Researcher: The target is a bacterial zinc-finger domain-containing protein.

Target sequence: MSLDVDALKKIVKLSLSIPSEAIGCYECLDEIDCYAETALDGKPIPEALRLVTDHLKDCPECREEYEALLVALRHLEKSSVDGA

Starting minibinder sequence: QDLFKVPLNVKFFAPLSGDGKYVKVTVTITAIRLTPDGSLIVTARIRIKSKSISKRTLRRILRIAFYVVKYVLRRRLGIGVRRRLRLRIRIEFV

Modelled complex:
């Protein structure tokens, strides 16, 4: 007897994801550049990135990475790129 | 045909964890190549103004450098918006 792979994935997701919408550090860091750029543009965080907001509230390590990225990008917004 | 002048130098400061100190980092983009599958390969040299940093700080610097390259390509040079980016890097401590 074997389970369908897609059904197994759904069962595992439902069993592990109460709350099913939380993301881990890897997923957060994969999206962090889009998240930071959205914030720097003064735009509202889109629904697709809401889980990043939640993760950053609960994860000091990812929050440190996000803040470091913001510092770097803010400097780039204020500076010209030097081609020389 | 090359549409962009290289090398390009991008400087930023990477904060060290939680103590208000940071490290100066210079990314020099030396080549930008479009592959047949539509990806960009960017060759860069990353110079870190420190003789020694932790593995965690190095990983942070490399992550930030990747995002900085993406930012420069998209926002300053107008390329790579819809393309996957691959970095070929050499790291130097100065």
């Amino acid at each position: 007897m074997s389970l369908d792979v897609d059904a197994l994935k759904k069962i595992v997701k439902l069993s592990l994801s109460i709350p099913s919408e939380a993301i881990g550090c890897y997923e957060c860091l994969d999206e962090i550049d889009c998240y930071a750029e959205t914030a720097l543009d003064g735009k509202p965080i889109p629904e697709a990135l809401r889980l990043v907001t939640d993760h950053l509230k609960d994860c000091p390590e990812c929050r440190e990475e996000y803040e470091a990225l913001l510092v770097a990008l803010r400097h780039l917004e204020k500076s010209s790129v030097d081609g020389a | 045909q090359d549409l962009f002048k290289v090398p390009l130098n991008v400087k930023f400061f990477a904060p060290l964890s939680g103590d208000g100190k940071y490290v100066k980092v210079t990314v020099t983009i030396t080549a930008i190549r479009l592959t047949p599958d539509g990806s960009l390969i960017v060759t860069a040299r990353i110079r870190i103004k420190s003789k020694s940093i932790s593995k965690r700080t190095l990983r942070r610097i490399l992550r930030i450098a990747f995002y900085v390259v993406k930012y420069v390509l998209r926002r300053r040079l107008g390329i790579g918006v819809r393309r996957r980016l691959r970095l070929r890097i050499r790291i130097e401590f100065v």

Modeller: All structures and outcomes here are computed predictions, not laboratory measurements.

Researcher: The first mutant has N9T in the binder's first strand and R76H in its helix. Is it predicted to out-bind the starting design?

Modeller: The start has no reliable placement on the target, so neither old residue has contacts to describe. No, the mutant ties. Its placement is also uncertain, and the start remains the running best.

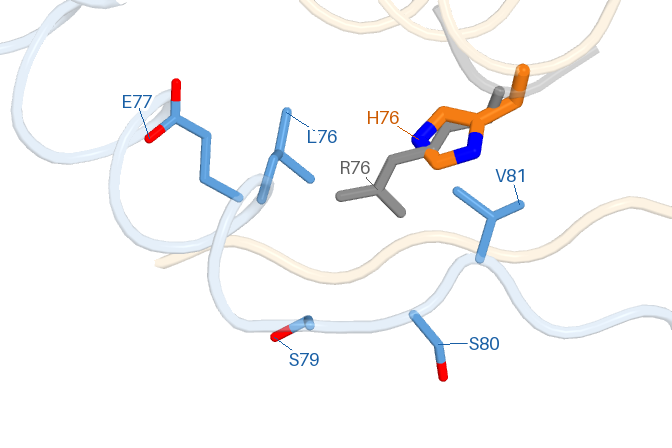
Binder R76H near target L76, E77 and S80, with the old side chain gray, the new one orange and target residues blue. Here and below, any dashes link polar atoms that lie close in one sampled model; the discussion ignores those that don't recur across predictions.

Researcher: What do Y67R, R75M and R76A, all in the binder's helix, do to predicted affinity?

Modeller: They leave it about where it was. The model still cannot settle on a binding arrangement, and none of the substitutions is kept.

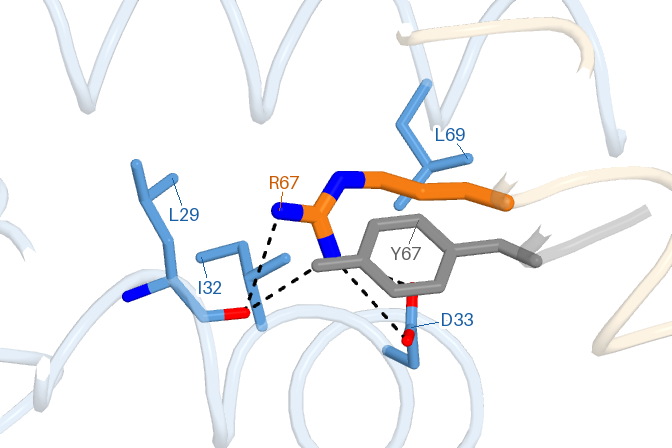
Binder Y67R with target L29, I32, D33 and L69.

Researcher: Do the helix substitutions R56Y, K70Y and V72Q hurt or help modelled binding?

Modeller: They hurt, so the start stays. Removing two positive charges might be unfavorable against an acidic target, but without a dependable structure for either complex, that is conjecture.

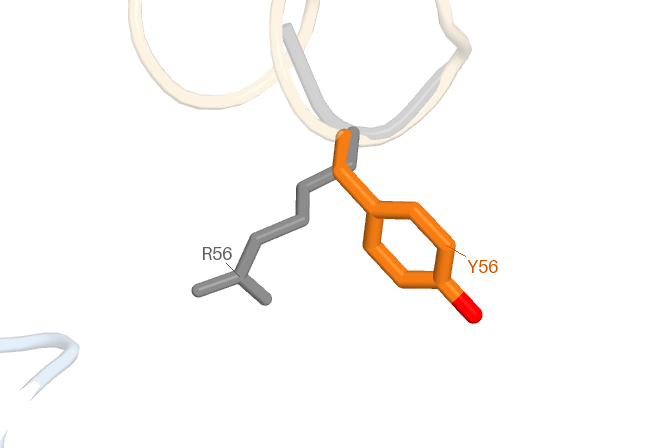
Binder R56Y, with the old binder laid onto the new pose and no target residue near enough to draw.

Researcher: What would you anticipate from F13E and A14V in the first strand?

Modeller: An improvement in predicted binding, and the binder now takes a defined position. Its E13 rests against target H75, while V14 makes no consistent contact. Glutamate may suit the polar histidine, and valine may favor the strand's shape, but their contributions cannot be separated. Both enter the running best.

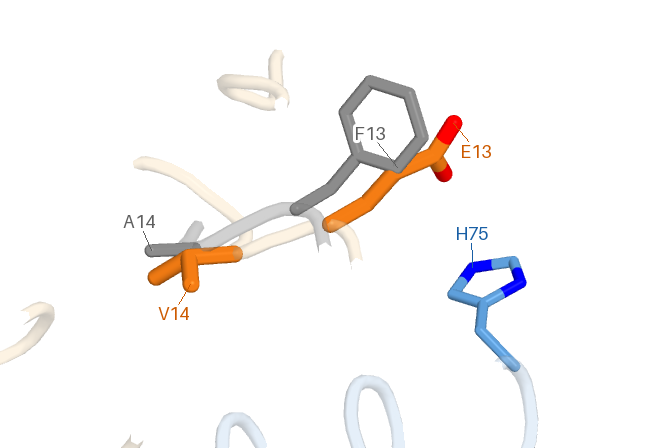
Binder F13E and A14V with target H75.

Researcher: Binder K24, in the second strand, has no stable target contact, while helix residue R60 forms salt bridges with target E64 and E65. Can K24P with R60F out-bind the running best in the model?

Modeller: No, it ties. P24 has no steady partner either, and F60 lies against target E64, E65 and A68. Binder R63 picks up target E65, and binder K70 replaces Y67 against target D33. The added packing may offset the lost salt bridges. Neither substitution is kept.

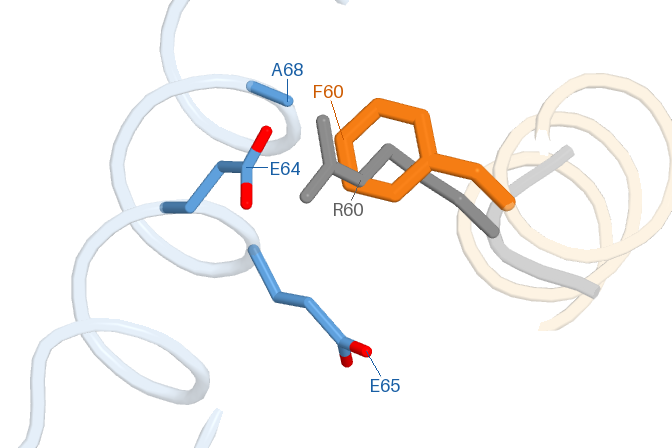
Binder R60F with target E64, E65 and A68.

Researcher: In the binder's first strand, P15 sits against target A68 and V71. In its helix, Y71 contacts target E37, L73 and L76 and hydrogen-bonds to E77, while V72 brushes target L76. What do P15H, Y71M and V72A do to predicted affinity?

Modeller: They reduce it and are dropped. The binder no longer has a clear placement. Methionine lacks tyrosine's ring and hydroxyl, and histidine may fit the small nonpolar patch less well than proline, but any of the three could be responsible.

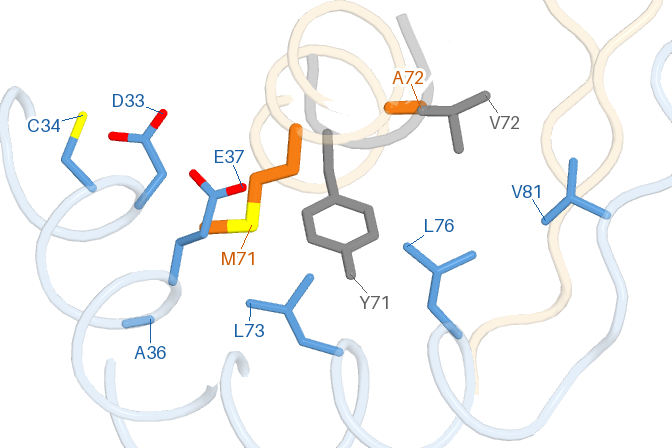
Binder Y71M and V72A with target E37, L73 and L76.

Researcher: Now R60F comes with N9R and Y67Q. Binder R60 bridges target E64 and E65, N9 grazes target V81 and D82, and Y67 hydrogen-bonds to the backbone of target L29 and contacts I32, D33 and L69. Does this hurt or help modelled binding?

Modeller: It helps greatly, and all three are carried forward. Q67 keeps the backbone bond and the contacts with target I32 and L69, F60 covers target E64, E65 and A68, and R9 has no steady partner. Binder I64 gains target E65, and binder K70 reaches target D33 and the backbone of D30, although binder Y71 leaves target L76. A smaller residue at 67 may let the helix settle better, but no single substitution can take the credit.

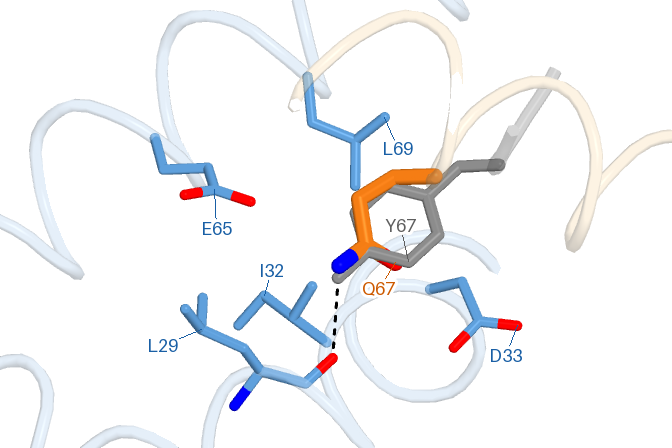
Binder Y67Q with target L29, I32, D33 and L69.

Researcher: Binder K11, in the first strand, skims target H75, L76 and S79. E13 hydrogen-bonds to target H75, and helix residue I64 lies against target E65, A68 and L69. What would you expect from K11R, E13R and I64V?

Modeller: A steep decline in predicted binding, so none is kept. R11 makes a salt bridge and a backbone hydrogen bond with target E77, which loses its bond to binder Y71. R13 only grazes target V71 and A72, and V64 retains just target A68. The shorter valine probably leaves a gap, and the strand's new attachment apparently cannot repay the losses.

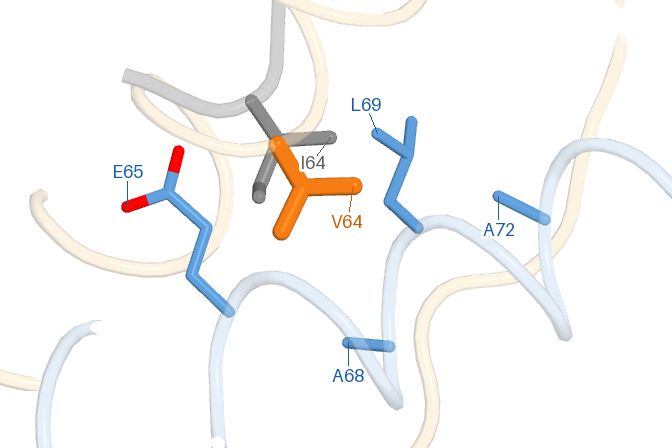
Binder I64V with target E65, A68, L69 and A72.

Researcher: Binder S17, in a loop, lightly touches target E64, and binder R76 brushes target L76 and S80. Can S17N with R76E beat the running best in predicted binding?

Modeller: No, it falls short and is set aside. N17 has no lasting contact, while E76 forms a salt bridge with target K78. Binder R9 and K11 gain backbone bonds to target S79 and E77, but binder E13 no longer rests on target H75. Binder Y71 regains target L76 and again loses its bond to E77. This rearrangement may cost more than the new bonds supply.

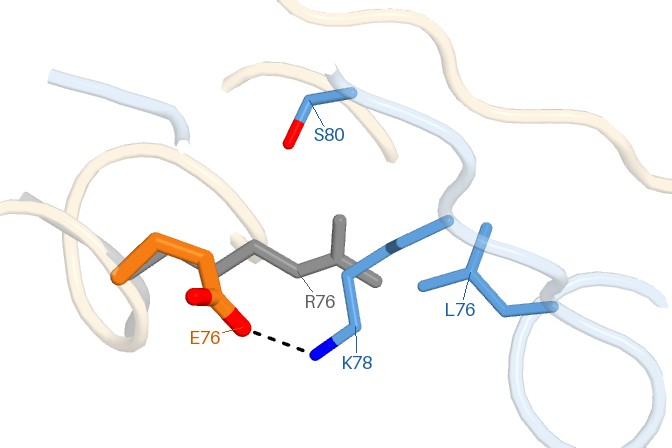
Binder R76E with target L76, K78 and S80.

Researcher: Binder Y71 contacts target E37 and L73 and hydrogen-bonds to E77. One helical turn along, R75 forms salt bridges with target E37 and D41. What do Y71R and R75H do to computed affinity?

Modeller: They reduce it sharply, and the running best stands. The mutant's position becomes uncertain. Arginine is probably a poor substitute for an aromatic ring against leucine, and a shorter, mostly neutral histidine would struggle to maintain the salt bridges.

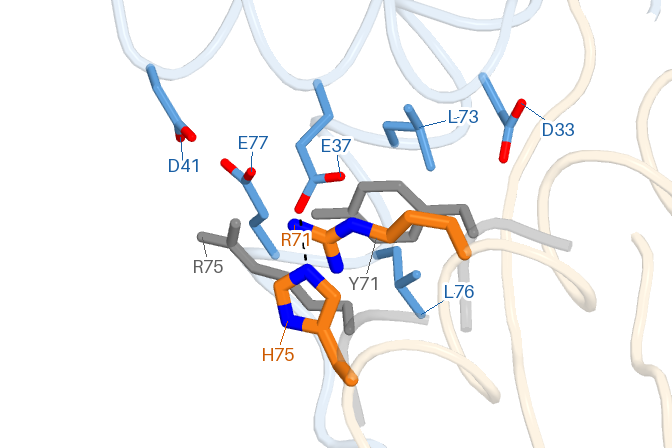
Binder Y71R and R75H with target E37, D41, L73 and E77.

Researcher: Binder V10, in the first strand, rests on target L76. Q67 bonds to the backbone of target L29 and contacts I32 and L69. Do V10L and Q67H hurt or help predicted binding?

Modeller: They help, and both join the running best. L10 stays on target L76. H67 gives up the backbone bond but nestles among target L29, I32, E65 and L69, hydrogen-bonding to E65. Binder V68 also gains target L73, and binder K70 forms a salt bridge with target D30. A compact polar ring may suit this partly nonpolar, partly acidic site, though the larger leucine could also contribute.

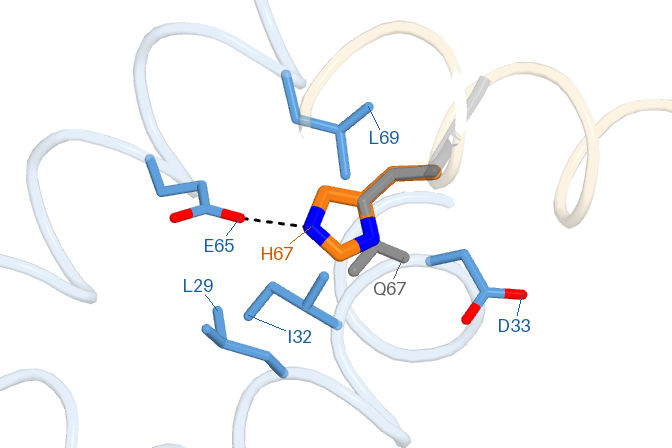
Binder Q67H with target L29, I32, E65 and L69.

Researcher: Binder S17 now hydrogen-bonds to target E64, while K49, in the third strand, has no regular partner on the target. What would you anticipate from S17L and K49H?

Modeller: Essentially no change in predicted binding, and neither is kept. L17 leans on target E64, binder F60 loses that contact, and H49 makes no consistent contact. The serine's hydrogen bond seems replaceable by packing.

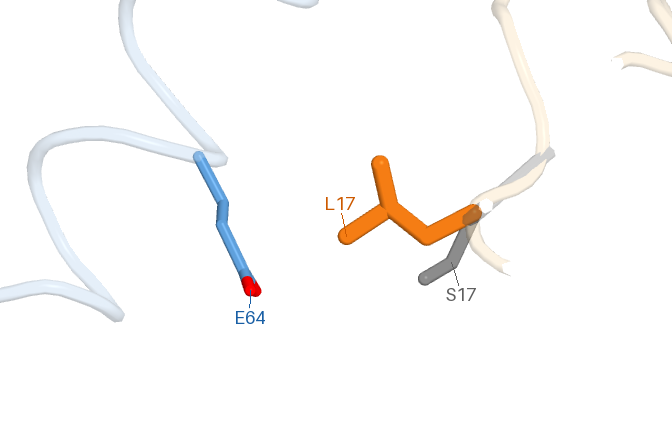
Binder S17L with target E64.

Researcher: Binder F12, in the first strand, covers target A72, and helix residue R63 forms a salt bridge with target E65. Can F12T with R63L out-bind the running best in the model?

Modeller: No, it falls far short and is dropped. T12 hydrogen-bonds to the backbone of target A72, and L63 touches target E65 without the charge pairing. Binder H67 shifts from target E65 to D33, and binder E13 loses its bond to target H75. Alanine's small side chain leaves room for a large ring, which threonine probably cannot fill, and the lost salt bridge may matter too.

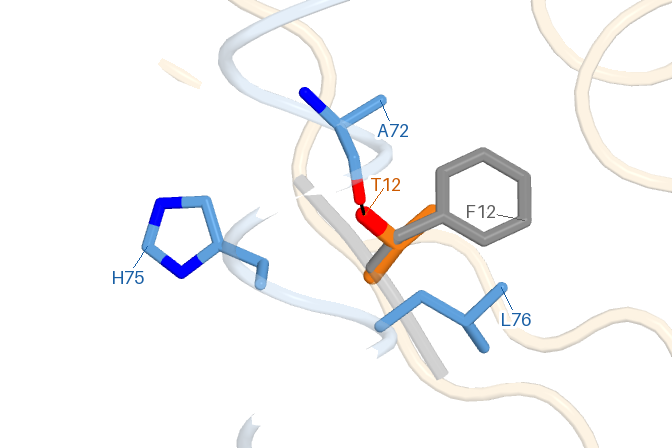
Binder F12T with target A72, H75 and L76, the old binder laid onto the new pose.

Researcher: S17L returns, this time with F4R. Binder S17 bonds to target E64, and F4, also in a loop, has no stable target contact. What happens to predicted affinity?

Modeller: It stays about the same, as does R4's lack of a partner, and neither substitution is kept. L17 again takes target E64 from binder F60. Binder Y71 gains target L76, while binder E13 loses its hydrogen bond to target H75, which suggests that this bond is dispensable too.

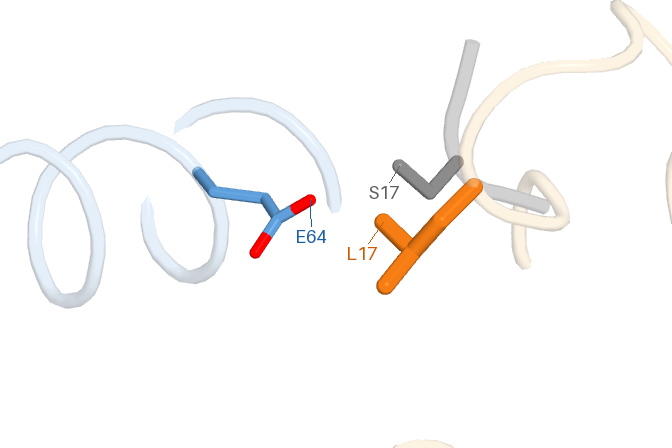
Binder S17L beside target E64.

Researcher: Binder K11 skims target H75, L76 and S79, and F60 covers target E64, E65 and A68. Binder K70 forms salt bridges with target D30 and D33 and bonds to the D30 backbone. Do K11R, F60M and K70E hurt or help modelled binding?

Modeller: They hurt badly and are discarded. No dependable arrangement remains. Putting glutamate beside two aspartates would turn attraction into repulsion, a likely cause, although the other substitutions may share the blame.

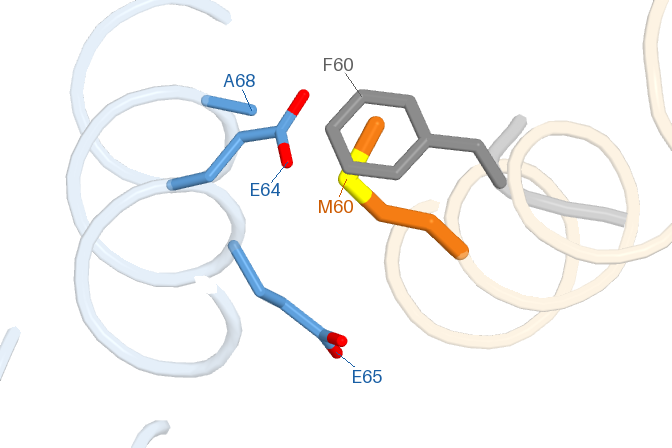
Binder F60M with target E64, E65 and A68.

Researcher: Binder K11 has those same light contacts, and H67 sits among target L29, I32, E65 and L69, bonding to E65. What would you expect from K11R with H67Q?

Modeller: A decline in predicted binding, so K11 and H67 stay. R11 only brushes target L76, and Q67 recovers the backbone bond to target L29 but loses E65. That fits a preference for histidine at 67. However, every mutant containing K11R has fared worse, so the cause is not isolated.

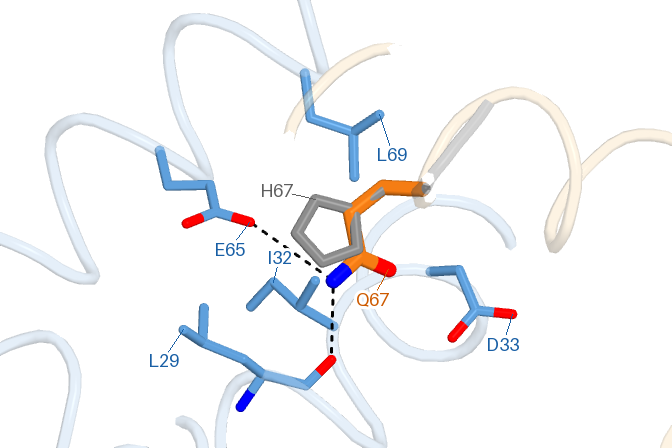
Binder H67Q with target L29, I32, E65 and L69.

Researcher: Binder F60 lies across target E64, E65 and A68, and R63 pairs with target E65. Is the F60Q and R63E mutant predicted to out-bind the running best?

Modeller: No, it falls far short, and neither substitution is kept. Q60 has no lasting hold on the target, and E63 places a negative charge near target E65. Lost packing and charge repulsion probably act together.

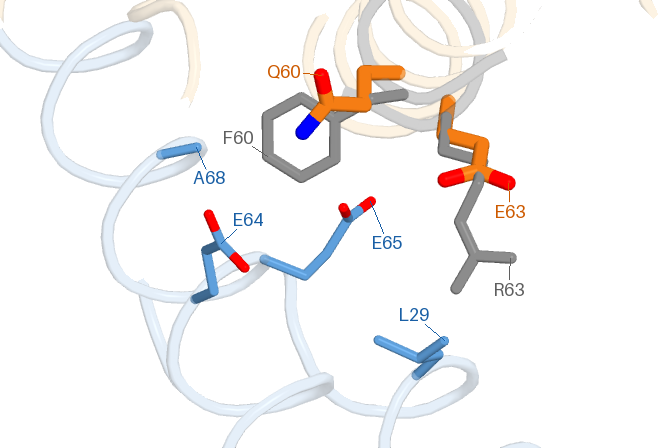
Binder F60Q and R63E with target L29, E64, E65 and A68.

Researcher: Binder F12 covers target A72, P15 meets target A68 and V71, and Y71 engages target E37, L73 and E77. What do F12I, P15E and Y71L do to computed affinity?

Modeller: They reduce it greatly and are dropped. The model can no longer place the binder reliably. Two aromatic rings are gone and a charge faces a nonpolar patch, any of which could explain the result.

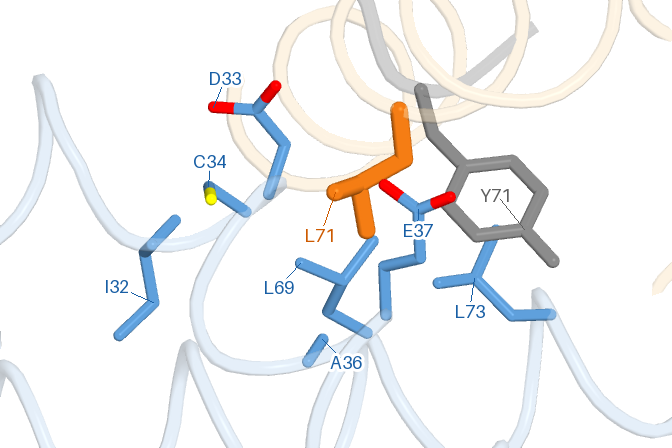
Binder Y71L with target E37, L69 and L73, the mutant laid onto the earlier design's pose.

Researcher: Which design is best overall?

Modeller: The one carrying N9R, V10L, F13E, A14V, R60F and Y67H, the last reached by way of glutamine. It is predicted to bind far better than the start, with a confidently modelled interface.

Final sequence: QDLFKVPLRLKFEVPLSGDGKYVKVTVTITAIRLTPDGSLIVTARIRIKSKSISKRTLRFILRIAFHVVKYVLRRRLGIGVRRRLRLRIRIEFV

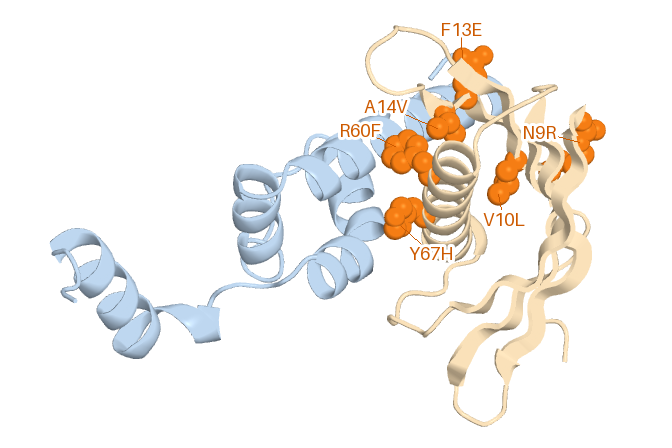
The final complex, with the target pale blue, the binder pale orange and side chains that differ from the start as orange spheres.

Researcher: What does this target want from a binder?

Modeller: The predictions favor nonpolar packing along the target helix that carries A68, V71, A72, L73 and L76. The binder's first strand supplies L10, F12 and P15, its second adds Y22, and its helix supplies F60, I64, V68 and Y71. They also favor positive side chains against the neighboring acids: binder R63 pairs with target E65, K70 with D30 and D33, R74 with D33 and E37, R75 with E37 and D41, and R82 with E31. Histidine at binder 67 seems to suit the boundary between these surfaces, and glutamate at binder 13 meets target H75.

Binder positions 4, 17, 24 and 49 appear tolerant of the changes tried. The predictions argue against acids at binder 15, 63 or 70, losing the rings at 12, 60 or 71, shortening I64, removing the charge at 63, and arginine at 11 or 13. Because the substitutions always come in groups, each of these preferences is an inference.